Substitutions in a nanobody against a DUF4440 domain-containing protein

The target is a DUF4440 domain-containing protein from an Acidobacteriota bacterium: MVESSEEDAKQKTGWGKAAKVSLGVLGGLSLLMGYISAAGMKESEIEADARRPVDDFFSALNARDLERGRRTLHYPHIQIAGSDVSILQDPESFQIDFQALAGEGWTYSTLDSCTMRQFCEDKVHFELQFSMHQANDSRYATYQALWVVTCLDGVWGVQCRSIFPSGLRFS

The starting nanobody, numbered sequentially along its chain, is: QVQLQESGGGLVQPGGSLRLSCAASGSSFSGSDMGWYRQPPGKQREWVATILPSGSTGYADSVKGRFAISRDNAKNTVYLQMNDLKPEDTAVYYCNAFIGLKFSWGQGTQVTVSS

Structure prediction before any mutation:
């Protein structure tokens, strides 16, 4: 609520009470609408910024680009798989065995959904689902996950991946 | 981290059977996709079978109908029942665990199919 503007209007006599109340209400509503608009733009910018390392992680995975994938993560990076916790202290600790994945028929992954559940200026919790596909587009594994994305020194990166077991069958 | 140890390999005649076991220790076993890969002499490691936490299974075409993967979460153990073995099944067999894009591998057990 804008106190100084309302107080100045209050000190002007004669036309004061109805005009002051109306001016204060309109001034407060304008500031609230400006705040809501600025907060909505800030929220949208935070989500877009935090989303980039998530999208690039899957793009890098599908391109079989390990080094680009490593750059989407923050370190130490925390992986929680069921109740198993792994802490990856540096990029070299993050490894993907693309030959083993391809051997079981993996061709690409999709990010099926990605929803911002909680956020602040430098941290976002994404609830997401992703799936693994064979060359015939058959979906053979689907994972539910919570990913924590953080902004450190102006750089957004995935700090934690908490992943449930696969729920789909091989076709 | 899960640690994996295979056992049950050996020498067997063509048409014979073997059952491989993979004991898991350390961290949680039940949340991982478990599987078997093999490396034939002079060849690259190739996928054999996978079993998901749900119990769903997948097999390479070369072993489908002859091999069966199973898991016992109470014993933290994965099995590979290999029937109607052929000389081309000769390989070092590796157990694996997979979750979160991370493969963990056992040390391997030798299977030799020879008369």
């Amino acid at each position: 609520m804008v106190e100084s503007s309302e107080e100045d209007a209050k000190q002007k006599t004669g036309w004061g009470k109805a005009a002051k109340v109306s001016l204060g209400v309109l001034g407060g509503l304008s500031l609230l609408m400006g705040y809501i608009s600025a907060a909505g733009m800030k929220e949208s910018e935070i989500e877009a910024d935090a989303r980039r390392p998530v999208d690039d992680f899957f793009s890098a995975l599908n391109a079989r680009d390990l080094e680009r994938g490593r750059r989407t993560l923050h370190y130490p990076h925390i992986q929680i798989a069921g109740s198993d916790v792994s802490i990856l202290q540096d990029p070299e600790s993050f490894q993907i065995d693309f030959q083993a994945l391809a051997g079981e028929g993996w061709t690409y992954s999709t990010l099926d959904s990605c929803t911002m559940r909680q956020f602040c200026e430098d941290k976002v919790h994404f609830e997401l689902q992703f799936s693994m596909h064979q060359a015939n587009d058959s979906r053979y594994a689907t994972y539910q996950a919570l990913w924590v994305v953080t902004c450190l020194d102006g750089v957004w990166g995935v700090q934690c991946r908490s992943i449930f077991p696969s729920g789909l069958r091989f076709s | 981290q899960v640690q994996l140890q295979e056992s049950g390999g050996g020498l067997v005649q063509p048409g014979g059977s073997l059952r491989l076991s993979c004991a898991a220790s350390g961290s949680s076993f039940s949340g991982s996709d478990m599987g078997w890969y093999r490396q034939p002499p002079g060849k690259q490691r190739e996928w054999v079978a996978t079993i998901l936490p749900s119990g769903s299974t997948g097999y390479a075409d070369s072993v489908k109908g002859r091999f069966a993967i199973s898991r016992d979460n109470a014993k933290n153990t994965v099995y590979l029942q290999m029937n109607d073995l052929k000389p081309e099944d000769t390989a070092v067999y590796y157990c694996n665990a997979f979750i979160g894009l991370k493969f963990s591998w056992g040390q391997g057990t030798q299977v030799t199919v020879s008369s």

All structures and changes in binding described here are computed, not measured.

Would the binder bind better or worse after Ser56Phe + Ile99Glu? Its Ser56, in CDR2, hydrogen-bonds to target Arg169, and its Ile99, in CDR3, rests against target Ala81. Far worse than the starting design, by prediction, so that design stays the reference. No reliable pose emerges. Losing the hydrogen bond and putting a charge beside a nonpolar alanine could both contribute.

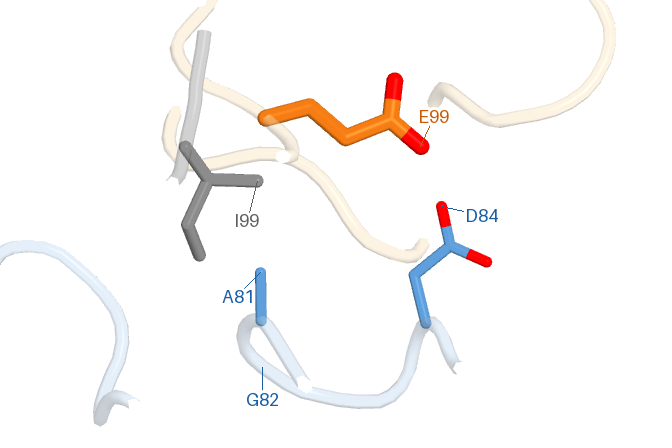
Ile99Glu near target Ala81, Gly82 and Asp84, with the old side chain gray, the new one orange and target residues blue. These views use one predicted model apiece and draw its polar contacts as dashes; only those that persist from model to model count as bonds in the text.

Does Ser56Glu + Phe98Val give better affinity than the reference has? Ser56 bonds to target Arg169, while CDR3's Phe98 lies against target Leu101 and Met132. No, predicted affinity is poorer. Glu56 finds no lasting partner despite its charge, and Val98 only grazes target Glu104 and Pro165. Valine is probably too short to cover the hydrophobic patch that the ring reaches.

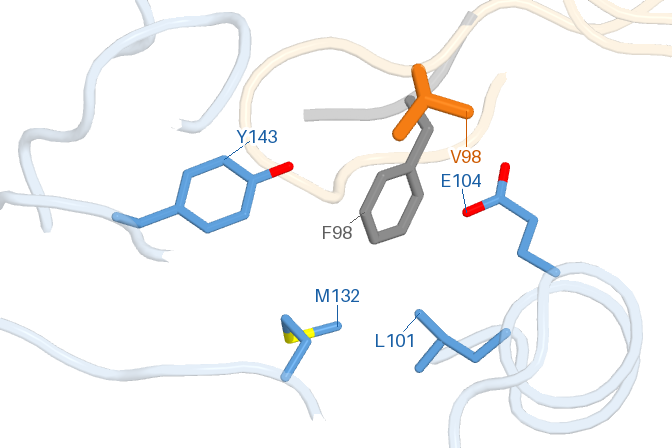
Phe98Val with target Leu101, Glu104, Met132 and Tyr143.

Is Asp33Ser + Thr50Ser likely to make the binder stickier? Asp33, in CDR1, hydrogen-bonds to target Tyr143, and Thr50, in CDR2, touches target Phe170. No, it is predicted to be far less sticky, with no dependable pose. Both side chains shrink and may no longer reach their partners.

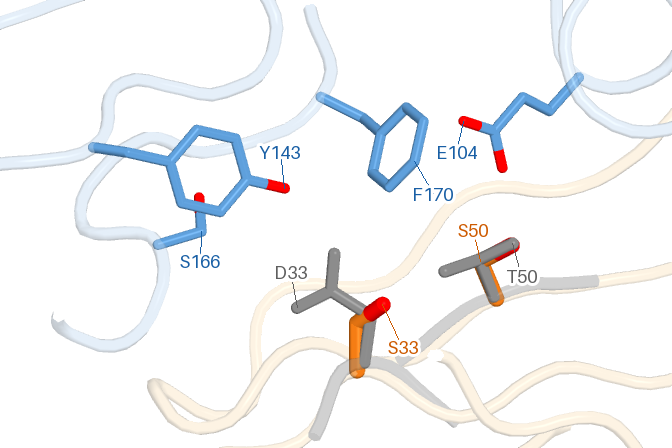
Asp33Ser + Thr50Ser laid onto the reference pose, with target Glu104, Tyr143, Ser166 and Phe170.

Does the Asp33Tyr + Gly58Leu + Leu101Lys variant hold on more tightly? Asp33 bonds to target Tyr143, CDR2's Gly58 brushes target Phe170, and the binder's Leu101, in CDR3, nestles against target Phe57 and Leu61. Seemingly not; its modelled grip loosens greatly, and its placement is uncertain. A charged lysine in hydrophobic surroundings is one plausible cause, and the missing aspartate is another.

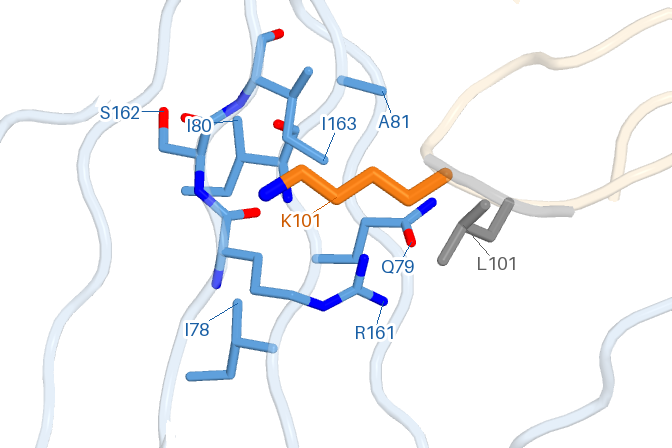
Leu101Lys laid onto the reference pose, with target Ile78 to Ala81 and Arg161 to Ile163.

Would binding be better or worse after Asp33Leu + Gly58Trp? The old residues bond to target Tyr143 and skim target Phe170, respectively. Far worse, the prediction says, and no convincing complex forms. Leucine's side chain cannot hydrogen-bond, and tryptophan may be too bulky for a glycine's place.

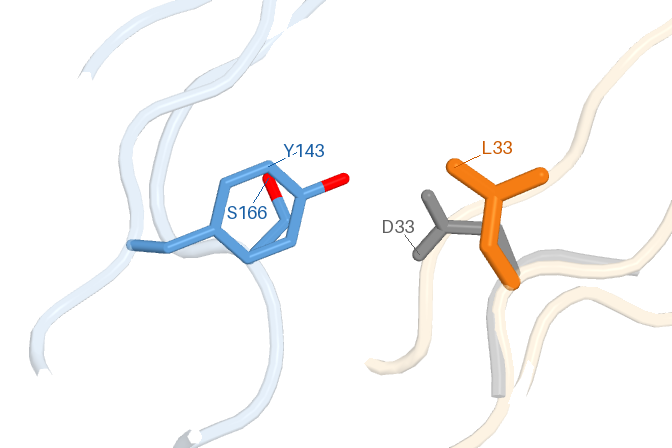
Asp33Leu laid onto the reference pose, with target Tyr143 and Ser166.

Does Thr50Leu + Leu101Glu improve affinity? Thr50 meets target Phe170, and the binder's Leu101 meets target Phe57 and Leu61. No, computed affinity is much poorer, without a trustworthy pose. As with lysine, burying a charge at binder position 101 is probably costly, though Leu50 may share the blame.

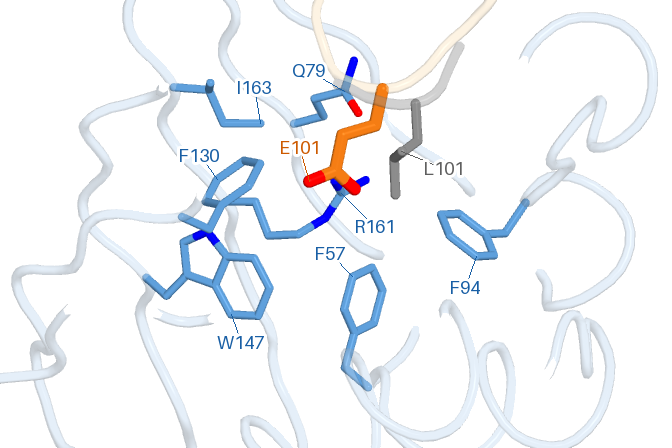
Leu101Glu laid onto the reference pose, with target residues including Phe57, Phe130, Trp147 and Arg161.

Is Pro53Ala + Gly100Leu likely to make the binder stickier? CDR2's Pro53 leans on target Pro165, and the backbone of CDR3's Gly100 hydrogen-bonds to target Arg161. Yes, it is predicted to be stickier, and this variant becomes the reference. Ala53 keeps the Pro165 contact, while Leu100 trades the backbone bond for packing against target Gln79, Arg161 and Ile163. The binder's Asp33 gains a bond to target Ser166. The added packing may help, as may freeing CDR2 from a rigid proline.

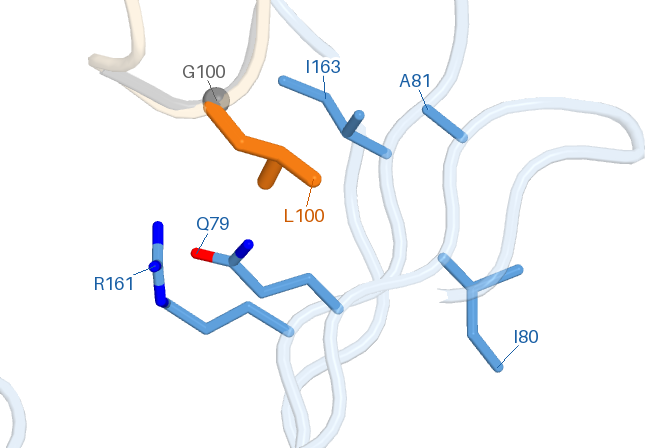
Gly100Leu with target Gln79, Ile80, Ala81, Arg161 and Ile163.

Does the Gly58Asn + Leu101Phe + Lys102Leu variant hold on more tightly? Gly58 brushes target Phe170, the binder's Leu101 contacts target Phe57, Leu61 and Ile96, and CDR3's Lys102 has no regular partner. Seemingly not; its predicted grip is far looser. Phe101 keeps the same neighbors, while Asn58 and Leu102 make only glancing contacts. The binder shifts, and CDR2 loses its packing against target Arg169 and Phe170. Perhaps the larger ring fits only by displacing the binder.

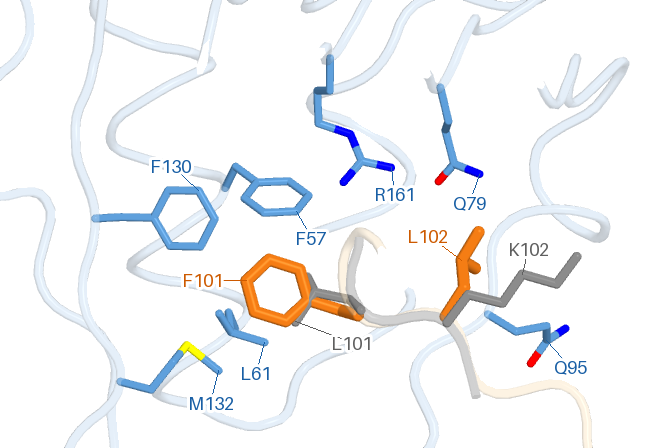
Leu101Phe + Lys102Leu with target residues including Phe57, Leu61, Gln79 and Gln95.

Would binding be better or worse after Gly31Tyr + Leu52Met + Leu100Gly? CDR1's Gly31 grazes target Pro165, CDR2's Leu52 touches target Phe170, and Leu100 lies against target Gln79, Arg161 and Ile163. Better, by prediction, and the variant is the new reference. Tyr31 spreads over target Ala81, Gly82, Ile163, Phe164 and Pro165, Met52 adds target Ala141, and Gly100 restores the backbone bond to Arg161. A broad ring filling vacant space is the likeliest benefit, though it is not tested alone. Leu100 is evidently dispensable here.

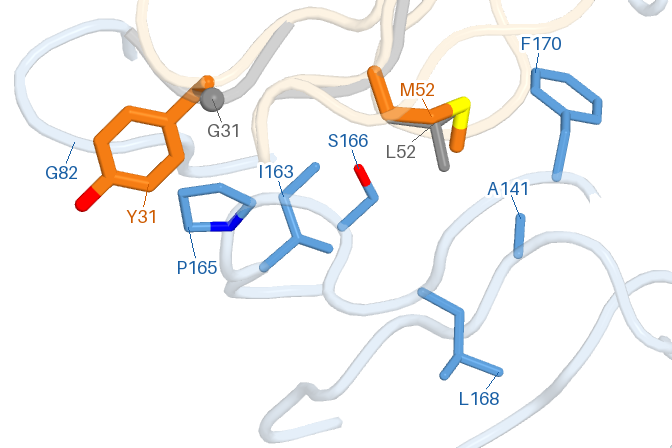
Leu52Met + Gly31Tyr with target residues including Gly82, Ala141, Ile163, Pro165 and Phe170.

Does Tyr31Asp + Phe103Ile improve affinity? Tyr31 covers the target patch from Ala81 to Pro165 just described, and CDR3's Phe103 sits against target Asp97, Ala100 and Leu101. No, predicted affinity is far poorer, and no reliable pose remains. Both rings disappear, and a small charged aspartate seems a poor match for a largely nonpolar patch.

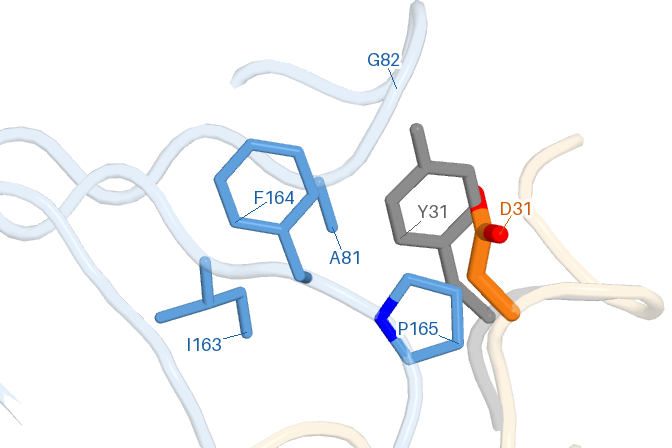
Tyr31Asp laid onto the reference pose, with target Ala81, Gly82, Ile163, Phe164 and Pro165.

Is Ser30Arg + Gly58Leu likely to make the binder stickier? CDR1's Ser30 only skims target Pro165, as Gly58 does target Phe170. Yes, it is expected to be stickier, and it takes over as the reference. Arg30 remains marginal, but Leu58 and the binder's Met52 now pack against target Tyr140. This hydrophobic contact seems to outweigh a lost salt bridge between binder Arg45 and target Asp97. The earlier poor result with Leu58 therefore probably reflects its companion substitutions.

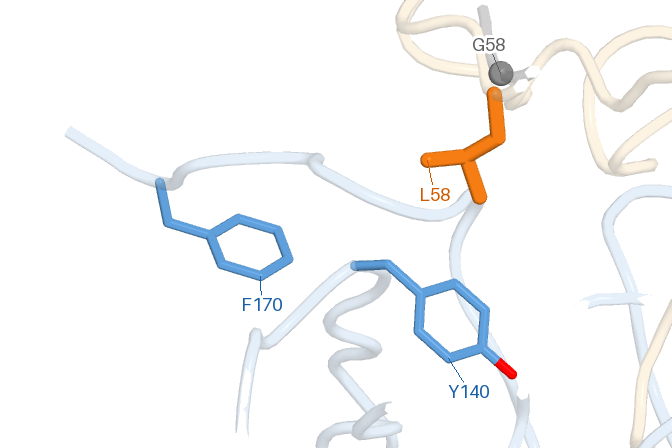
Gly58Leu with target Tyr140 and Phe170.

Does the Tyr31Phe + Asp33Asn + Thr50Tyr variant hold on more tightly? Tyr31 covers target Ala81, Gly82, Phe164 and Pro165, Asp33 bonds to target Tyr143 and Ser166, and Thr50 now bonds to target Glu104. Seemingly not; the modelled grip weakens sharply, with no credible pose. Phenylalanine preserves the ring, so the lost charge at 33 or crowding at 50 are likelier causes.

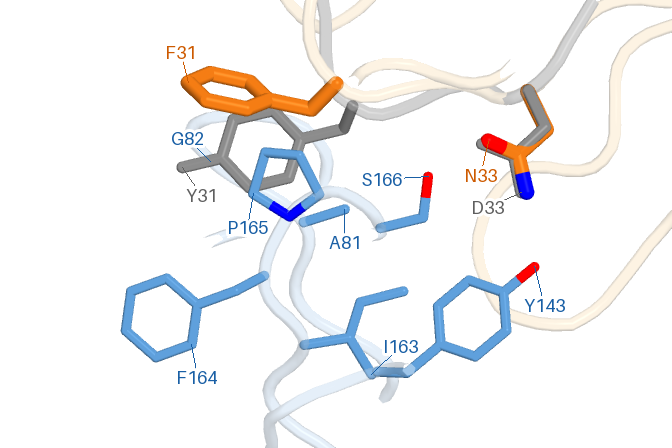
Tyr31Phe + Asp33Asn laid onto the reference pose, with target residues including Ala81, Tyr143, Pro165 and Ser166.

Would binding be better or worse after Thr50Asn + Ala53His? Thr50 bonds to target Glu104, while Ala53 touches target Pro165 and bonds through its backbone to target Ser166. Worse, according to the prediction. Those contacts survive, and His53 even adds a bond to the Ser166 backbone. The binder's Met52 loses target Ala141, but the contacts do not clearly explain the decline.

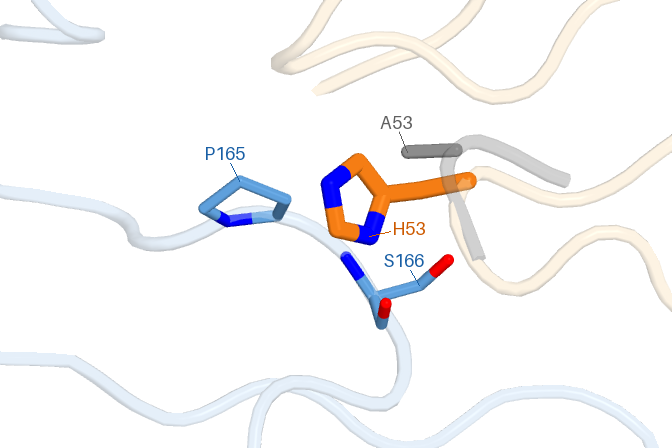
Ala53His with target Pro165 and Ser166.

Does Ala53Pro + Phe103Asp improve affinity? Ala53 engages target Pro165 and Ser166, and Phe103 rests on target Asp97, Ala100 and Leu101. No, computed affinity is much poorer. Pro53 keeps Pro165 but loses the backbone bond, and Asp103 puts a negative charge beside Asp97. Repulsion and lost ring packing probably both matter.

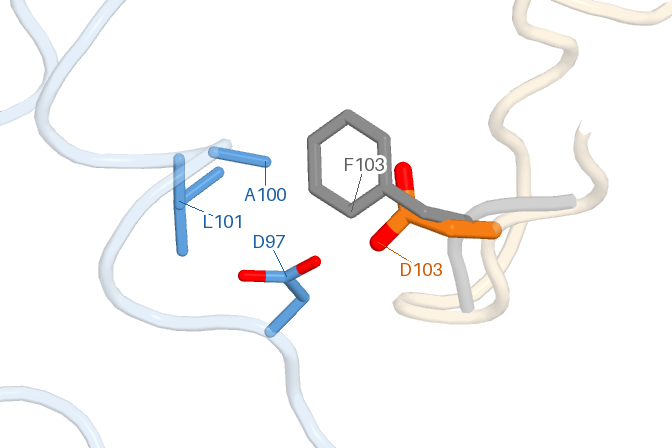
Phe103Asp with target Asp97, Ala100 and Leu101.

Is Ser27Gly + Ala53Gly + Phe103Asp likely to make the binder stickier? CDR1's Ser27 bonds to target Ser83, Ala53 meets target Pro165 and Ser166, and Phe103 lies along the target helix around Ala100. No, it is predicted to be far less sticky, and it docks differently. Gly27 has no steady partner, Gly53 grazes Ser83, and Asp103 bonds to target Tyr143 and Ser166. Removing these side chains probably leaves too little to anchor the original pose.

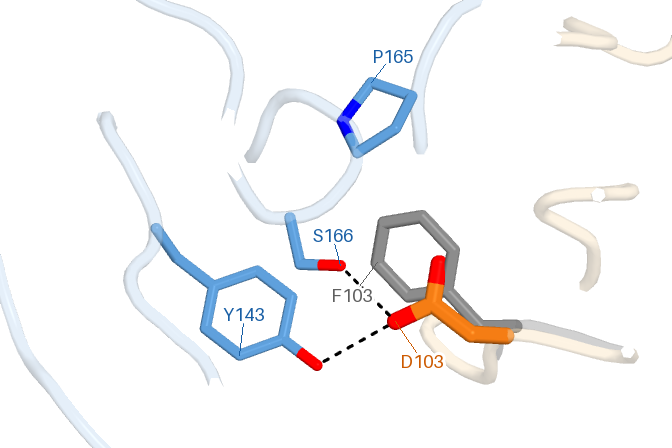
Phe103Asp with the old binder laid onto the new pose, beside target Tyr143, Pro165 and Ser166.

Does the Ala53Pro + Phe103Ser variant hold on more tightly? Again, Ala53 contacts target Pro165 and Ser166, and Phe103 contacts target Asp97, Ala100 and Leu101. Seemingly not; its predicted grip is much weaker. Pro53 again forfeits the backbone bond, and Ser103 hydrogen-bonds to Asp97 but reaches neither nonpolar residue. Since serine is uncharged, repulsion is probably not the whole problem at 103.

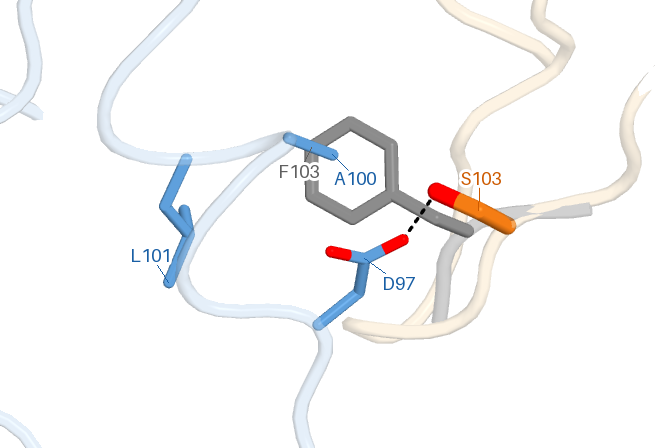
Phe103Ser with target Asp97, Ala100 and Leu101.

Would binding be better or worse after Ser54Ala + Phe103Leu? CDR2's Ser54 lightly touches target Ser166 and Gly167, and Phe103 spans target Asp97, Ala100 and Leu101. Worse, by prediction, though less severely than in the other variants changing Phe103. Ala54 settles against Gly167, but Leu103 retains only Asp97. Hydrophobicity apparently cannot replace the ring's breadth.

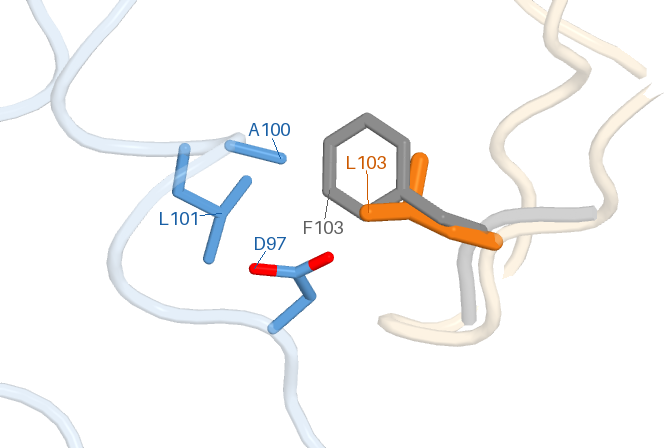
Phe103Leu with target Asp97, Ala100 and Leu101.

The best design is thus the reference carrying Ser30Arg + Gly31Tyr + Leu52Met + Pro53Ala + Gly58Leu, with Gly100 restored. It has a confidently modelled interface and is predicted to bind far better than the start: QVQLQESGGGLVQPGGSLRLSCAASGSSFRYSDMGWYRQPPGKQREWVATIMASGSTLYADSVKGRFAISRDNAKNTVYLQMNDLKPEDTAVYYCNAFIGLKFSWGQGTQVTVSS

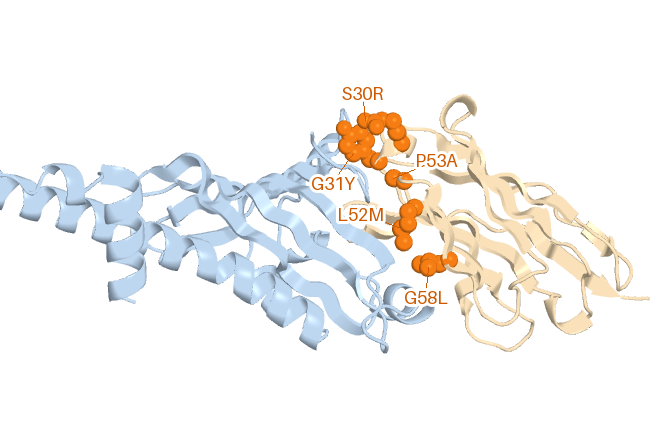
The whole final complex, with the target pale blue, the binder pale orange and side chains that differ from the start as orange spheres.

The predictions favor broad nonpolar contacts supported by a few hydrogen bonds, though substitutions always come in groups, so each position's role is inferred. Aromatic rings suit binder position 31 over target Ala81, Gly82, Phe164 and Pro165, position 98 against target Leu101 and Met132, and position 103 along the helix at target Ala100. Aliphatic side chains suit binder positions 99 and 101, facing target Ala81 and Phe57 respectively, and Met52 and Leu58 together cover target Tyr140.

On the polar side, the predictions favor keeping binder Asp33 for target Tyr143 and Ser166, Thr50 for target Glu104, and small residues at 53 and 100, whose backbones bond to target Ser166 and Arg161. They disfavor charges at binder positions 31, 99, 101 and 103, shrinking the aromatic anchors, and bulk at 50.